The target is a redox-active protein of the C_GCAxxG_C_C family from Porphyromonadaceae, and the binder is a 64-residue minibinder.

Target sequence: MVKSIDFFHAKPENWNCAQAVQKGFQQITGLTDEEIELQYRPKGGGRAEEGLCGALYAAEQIAKEKGLPSIKQEFIAKAGGCTCKCLKQELQFPCADSVNLAEELLTARLVEKLKGK

Starting design: SIFSKDEQKIVDKYIMLFILSVEDWLEGNKSRGPSKEEVLEYMARRAKKLTGMLIKEIKRKRAQ

Predicted complex (target, then binder):
């Protein structure tokens, strides 16, 4: 499986952190590249609601769509915050690490759902 | 205007997508120190792709 981080700023699309997460889970969501461009380009760079980290935002949308538990509280526990401002400016937590963390936590939710069935 | 009210909303959306794409590209590439020519080349490619998507969406809207 291609990891979300492989799409982050990859040529030629230059996907942002929200789009990278959506690309990594694309086979699960079924969104086209065009839909990811239209819907998630606006959600990177601190542009998501309340300044939320774009990677976290995208993973939360997938969790909601698939009936999975939120990853937000565990993300905060591991990264120290949930907004782009806090993560980048206060904690110097790189965006690439946010993409990897969001993917890790969402994947764990998917695995638990499959086991608990 | 040349575009209807609904068509103008679509046009404005793609203008914003272009701006956001350039912002994202600059953020992802600033540490490399890209040349002016490299930035302009990206902008030209992105504008072409987004214009194609815009034209497709406008044509779909007019067919309704």

Every structure and outcome here reflects a computed view of the interface, not a laboratory measurement.

The binder meets the target with two helices. On the first, Tyr14, Leu17 and Leu20 lie along a patch formed by the target's Leu38, Arg41, Pro42 and Arg47. Farther along, the binder's Glu23, Asp24 and Glu27 pair with positive target side chains, while its Trp25 rests against target Asn14. The second helix brings Arg46, Met53 and Lys56 to the region around the target's Glu34 and Glu37. Each mutant is compared with the working design, the best sequence up to that point.

Binder Arg45, on the second helix, has no stable contact with the target. Is the R45Y mutant predicted to be a better binder than the starting design?

Result: Yes, it is predicted to bind better, and R45Y enters the working design. The tyrosine lies against target Pro12 and hydrogen-bonds to target Glu13. Binder Tyr42 also settles against target Asn14, while binder Leu20 loses a backbone hydrogen bond to target Arg47. The gain could come from the new contacts or from removing the arginine.

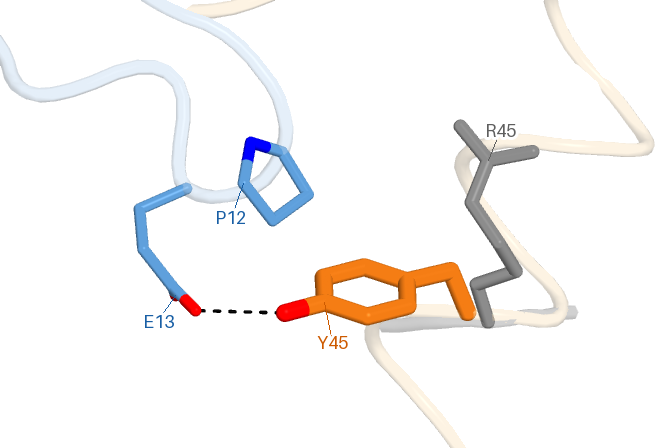
R45Y beside target Pro12 and Glu13, with the old side chain in gray, the new one in orange and target residues in blue. These views use one predicted model apiece and draw its polar contacts as dashes; some don't hold up in repeat predictions, and the text doesn't count them.

On the binder's first helix, Glu23 forms a salt bridge with target Arg47. Does E23H help or hurt?

Result: Neither, according to the prediction, so Glu23 stays. Histidine finds no lasting partner, and elsewhere binder Lys13 comes against target Leu38. The lost bridge seems dispensable, perhaps because binder Asp24 also pairs with that arginine.

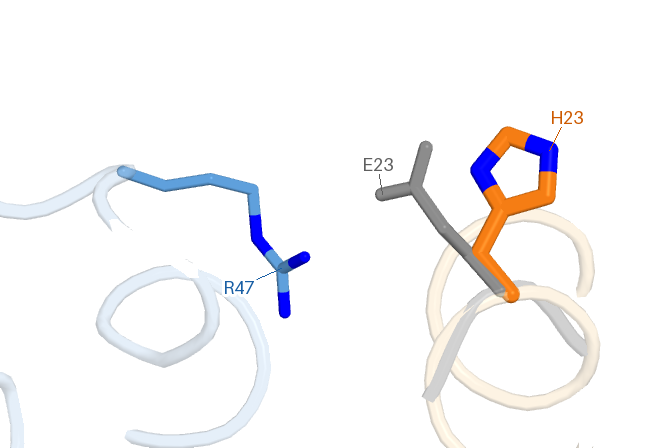
E23H shown with target Arg47.

Binder Ser21, also on the first helix, hydrogen-bonds to target Arg41. Does S21H strengthen the binder's hold on the target?

Result: No, predicted binding gets far weaker. Histidine touches and hydrogen-bonds to the target's Glu37 and Arg41, but the binder's Leu17, Tyr42 and Tyr45 each lose an interaction. The ring probably crowds a space suited to a small residue, making its own contacts at its neighbors' expense.

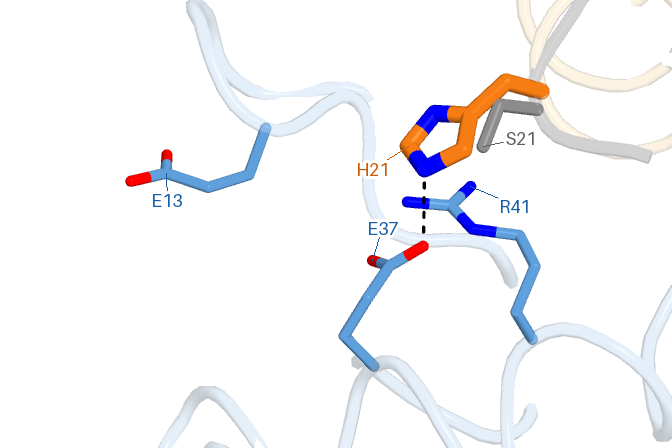
S21H among target Glu13, Glu37 and Arg41.

The working design's Tyr45 contacts Pro12 and Glu13 in a target loop. Is Y45L deleterious to binding?

Result: No, it is predicted to be neutral, and Tyr45 is retained. Leucine makes no persistent contact, and the binder's Arg46 and Lys49 let go of target Glu13. Since leucine does about as well anyway, the earlier gain may owe more to losing arginine than to anything tyrosine touches.

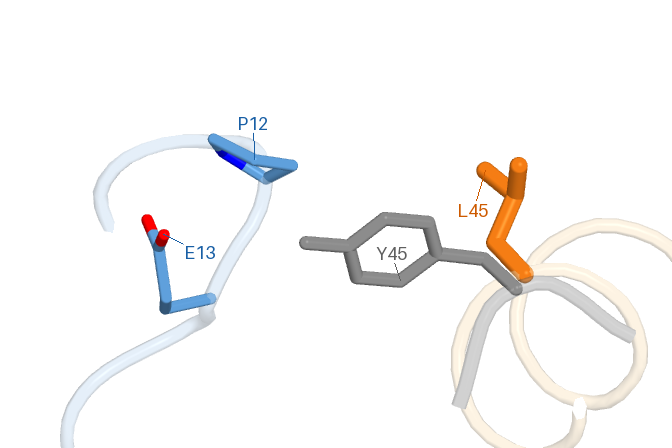
Y45L next to target Pro12 and Glu13.

Binder Tyr14, on the first helix, leans on Leu38 in a target helix. Which direction does binding move with Y14K?

Result: Downward, in the prediction. Lysine only grazes Leu38, binder Met53 loses contact with the target's Glu37 and Leu38, and binder Lys56 loses its salt bridge to target Glu34. A flexible, charged chain is probably a poor substitute for a broad ring over this nonpolar spot.

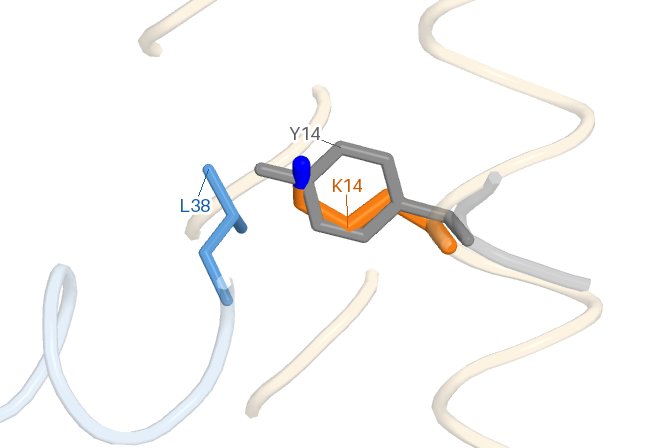
Y14K facing target Leu38.

From the second helix, binder Met53 lies across the target's Glu34, Glu37 and Leu38. Would M53Y be a gain or a loss for binding?

Result: Neither one is predicted, so Met53 remains. Of those partners tyrosine keeps only Glu34, while binder Ser21 picks up a hydrogen bond to target Glu37. The exact packing here appears to have some latitude.

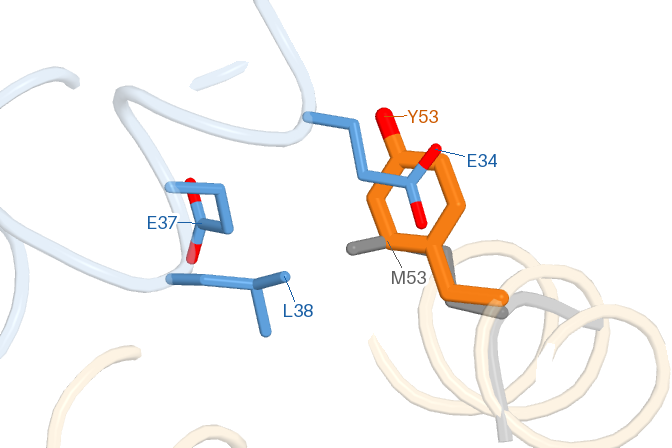
M53Y with target Glu34, Glu37 and Leu38.

Binder Leu20, on the first helix, nestles against the target's Arg41, Pro42 and Arg47. Does L20F make a better binder than the working design?

Result: Yes, it is the better binder as modelled, and L20F is carried forward. Phenylalanine touches the same residues, so no new partner explains the gain. Its larger, flat face may cover the proline and the arginine side chains more fully.

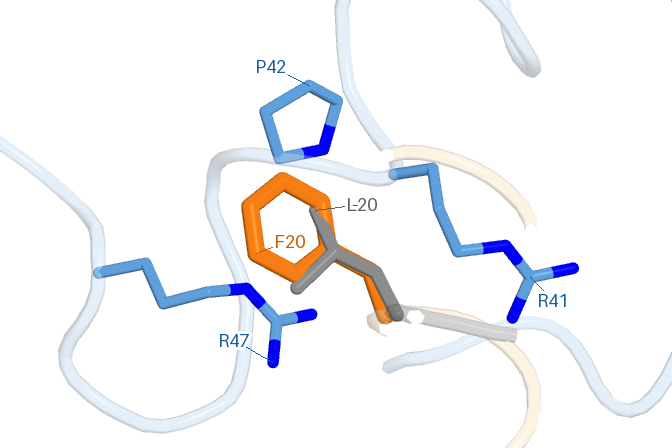
L20F alongside target Arg41, Pro42 and Arg47.

Binder Glu27, on the first helix, makes a salt bridge with target Lys88. Does reversing its charge with E27R help or hurt?

Result: Neither; computed binding is about the same, and Glu27 stays. Arginine rests on target Gly45 and hydrogen-bonds to its backbone, but sits near the target's positive Arg47 and Lys88. The new contacts may offset the repulsion, or the original bridge may contribute little.

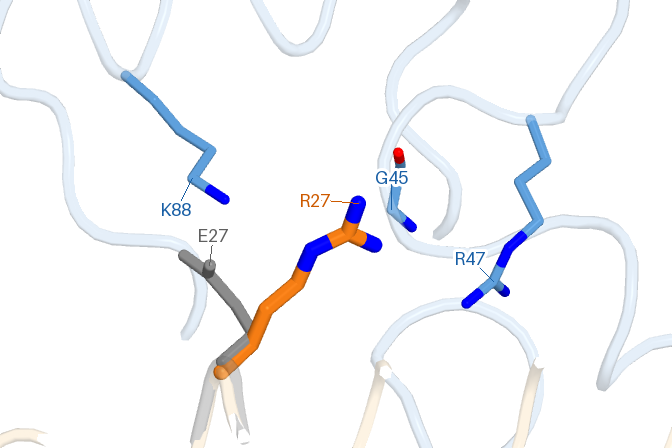
E27R near target Gly45, Arg47 and Lys88.

The replacement Y14I puts a branched, nonpolar side chain where the binder's tyrosine meets target Leu38. Does it strengthen the binder's grip?

Result: No, binding is expected to weaken. Isoleucine has no consistent contact with the target. Being hydrophobic seems insufficient here, probably because the shorter side chain cannot span the gap.

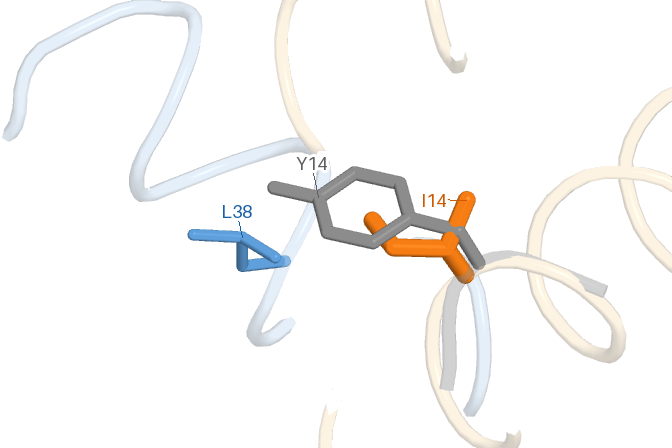
Y14I opposite target Leu38.

In the current working design, Ser21 only brushes the target's Asn14, Glu37 and Arg41. Is S21W deleterious to binding?

Result: Yes, it is predicted to be deleterious. Tryptophan presses against the target's Asn14 and Arg41 and hydrogen-bonds to the backbone of its Glu13. Binder Tyr42, however, loses its own hold on that same Glu13 and Asn14. As with histidine, a bulky residue here appears to displace a useful neighbor.

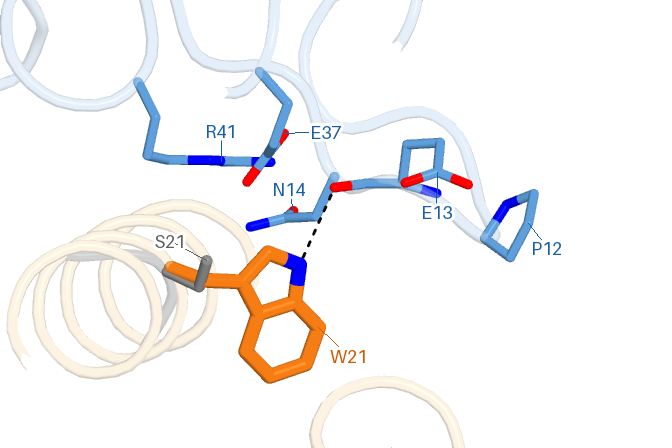
S21W amid target Pro12, Glu13, Asn14, Glu37 and Arg41.

Binder Arg46, on the second helix, forms salt bridges with the target's Glu13 and Glu37 while lying close to its like-charged Arg41. Which way does binding move with R46M?

Result: Upward, by prediction, and R46M joins the working design. Methionine makes only glancing contact with those residues. Binder Ser21 now fits against target Arg41, and binder Lys49 switches its salt bridge from target Glu13 to Glu37. Removing a bulky positive group from beside Arg41 may let the surrounding side chains settle more comfortably.

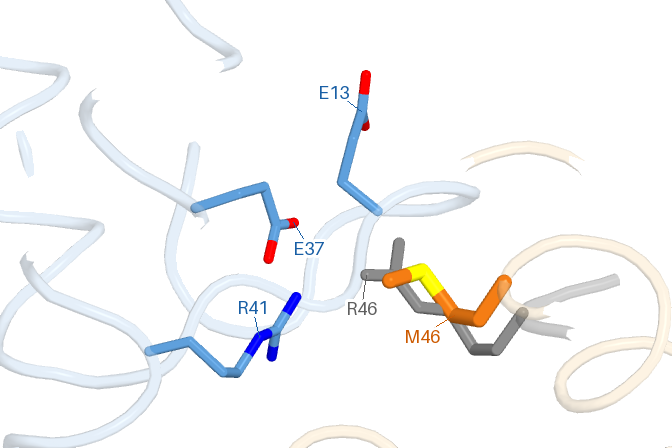
R46M with target Glu13, Glu37 and Arg41.

On the first helix, binder Asp24 bridges to the target's Arg41 and Arg47, and both touches and hydrogen-bonds to target Asn16. Would D24N be a gain or a loss?

Result: A large predicted loss. The mutant cannot be placed reliably on the target, so its contacts are unknown. Asparagine is close to aspartate in size but is uncharged, which suggests that the negative charge between the arginines is central to the interface.

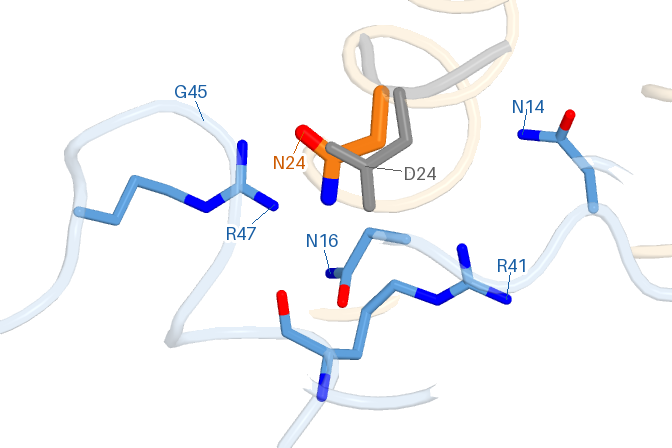
D24N laid onto the working design's pose, with target Asn14, Asn16, Arg41, Gly45 and Arg47.

Binder Met46 lies just within reach of the target's Glu13, Glu37 and Arg41. Is the M46K mutant a better binder than the working design?

Result: No, they are predicted to be on par, and Met46 is kept. Lysine restores the salt bridges to both glutamates, along with the like charge near Arg41. Charge repulsion alone therefore cannot explain why arginine does worse here; the size or shape of its tip may matter.

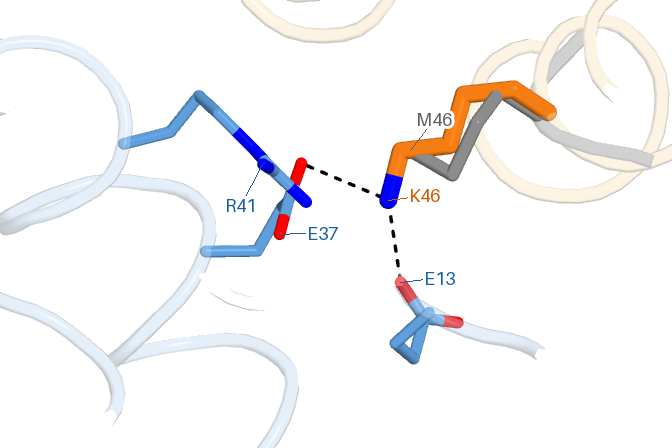
M46K with target Glu13, Glu37 and Arg41.

The replacement D24L puts a nonpolar side chain where the binder's aspartate engages the target's Asn16, Arg41 and Arg47. Does it help or hurt?

Result: It hurts predicted binding greatly, and again no trustworthy bound arrangement emerges. Leucine's side chain offers neither charge nor hydrogen bonds. Together with D24N, this points to a need for the carboxylate.

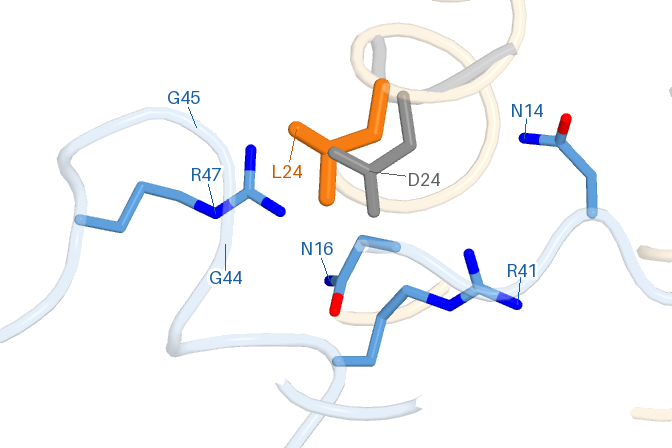
D24L overlaid on the working design's pose, with target Asn14, Asn16, Arg41, Gly44, Gly45 and Arg47.

With Y14M, a long, flexible side chain takes over from the binder ring that rests on target Leu38. Does this strengthen the binder's hold?

Result: No, modelled binding gets weaker. Methionine scarcely reaches Leu38. Lysine, isoleucine and methionine all lose most or all of this contact, so tyrosine's reach and broad surface are probably what count.

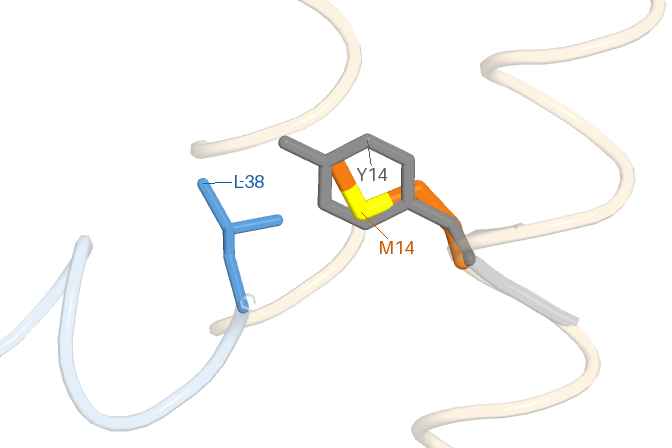
Y14M beside target Leu38.

Binder Leu17, on the first helix, tucks against the target's Leu38, Arg41 and Pro42. Is L17I deleterious?

Result: No, the prediction is neutral, and Leu17 stays. Isoleucine keeps the same partners, suggesting that this site accepts different branching in a nonpolar side chain of the same size.

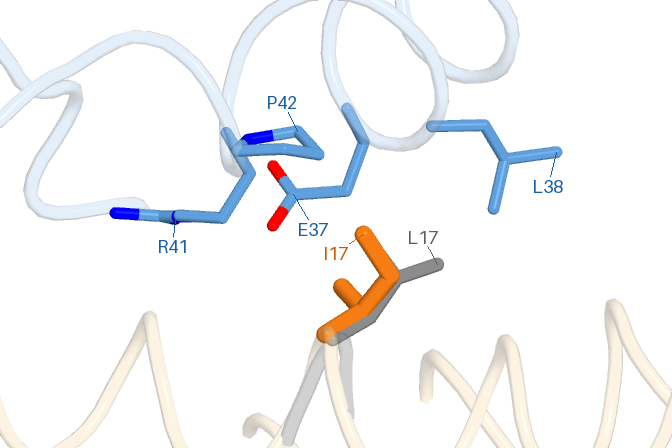
L17I among target Glu37, Leu38, Arg41 and Pro42.

Binder Lys13, on the first helix, makes only slight contact with target Leu38. Which direction does binding move with K13R?

Result: Nowhere; predicted binding stays flat, and Lys13 remains. Arginine lies against Leu38 and hydrogen-bonds to its backbone. The added contacts bring no evident benefit, perhaps because holding a long side chain still has a cost of its own.

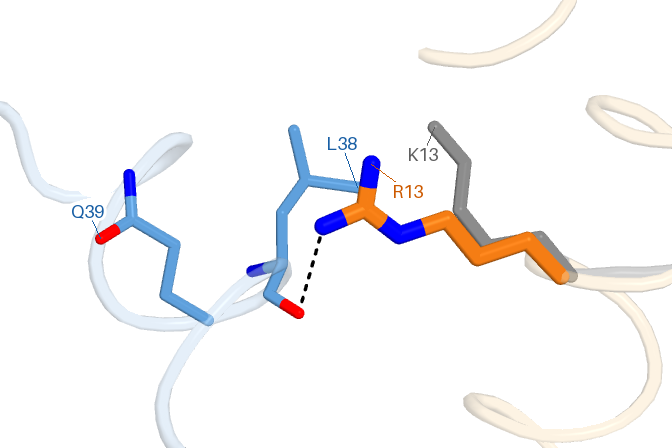
K13R near target Leu38 and Gln39.

Binder Phe20 covers the target's Arg41, Pro42 and Arg47. Would adding a hydroxyl with F20Y be a gain or a loss?

Result: Neither one, as computed, so Phe20 is retained. Tyrosine meets the same residues, which fits the idea that the aromatic ring supplies the advantage over leucine.

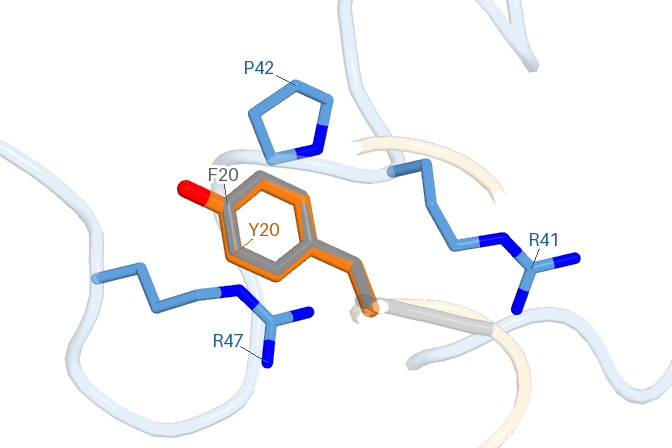
F20Y alongside target Arg41, Pro42 and Arg47.

The best design overall carries L20F/R45Y/R46M. It is predicted to bind far better than the starting design, and its interface is modelled with confidence.

Final design: SIFSKDEQKIVDKYIMLFIFSVEDWLEGNKSRGPSKEEVLEYMAYMAKKLTGMLIKEIKRKRAQ

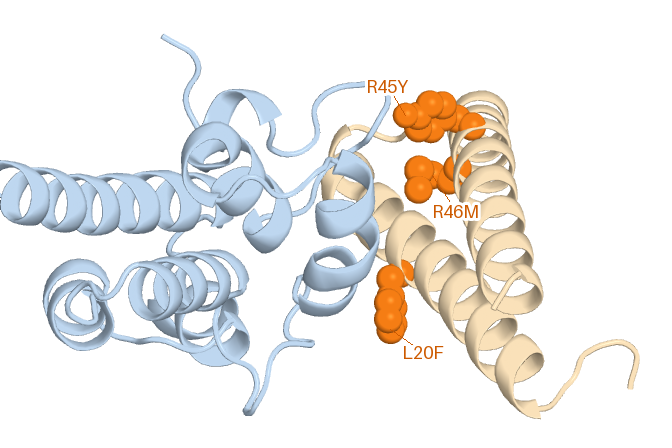
The whole final complex, with the target in pale blue, the binder in pale orange and side chains that differ from the start as orange spheres.

Against this target, the predictions favor above all an aspartate at binder position 24, pairing with the target's Arg41 and Arg47 and hydrogen-bonding to its Asn16. Along the same binder helix, they favor tyrosine at 14 to reach target Leu38, leucine or isoleucine at 17, and phenylalanine or tyrosine at 20 over the target's Arg41, Pro42 and Arg47. Binder position 21 does best with the small serine.

On the binder's second helix, the predictions prefer tyrosine or leucine at 45 and methionine or lysine at 46. Binder positions 13, 23, 27 and 53 each tolerate the one replacement tried. The binder's Trp25, Tyr42, Lys49 and Lys56 also contact the target, but their importance is untested.

The changes to avoid, as modelled, are removing the binder's charge at 24, putting a bulky ring at 21, trading the ring at 14 for a nonaromatic chain, and placing arginine at 45 or 46. Extra contacts alone do not ensure better predicted binding, so judge each replacement also by what happens to its neighbors.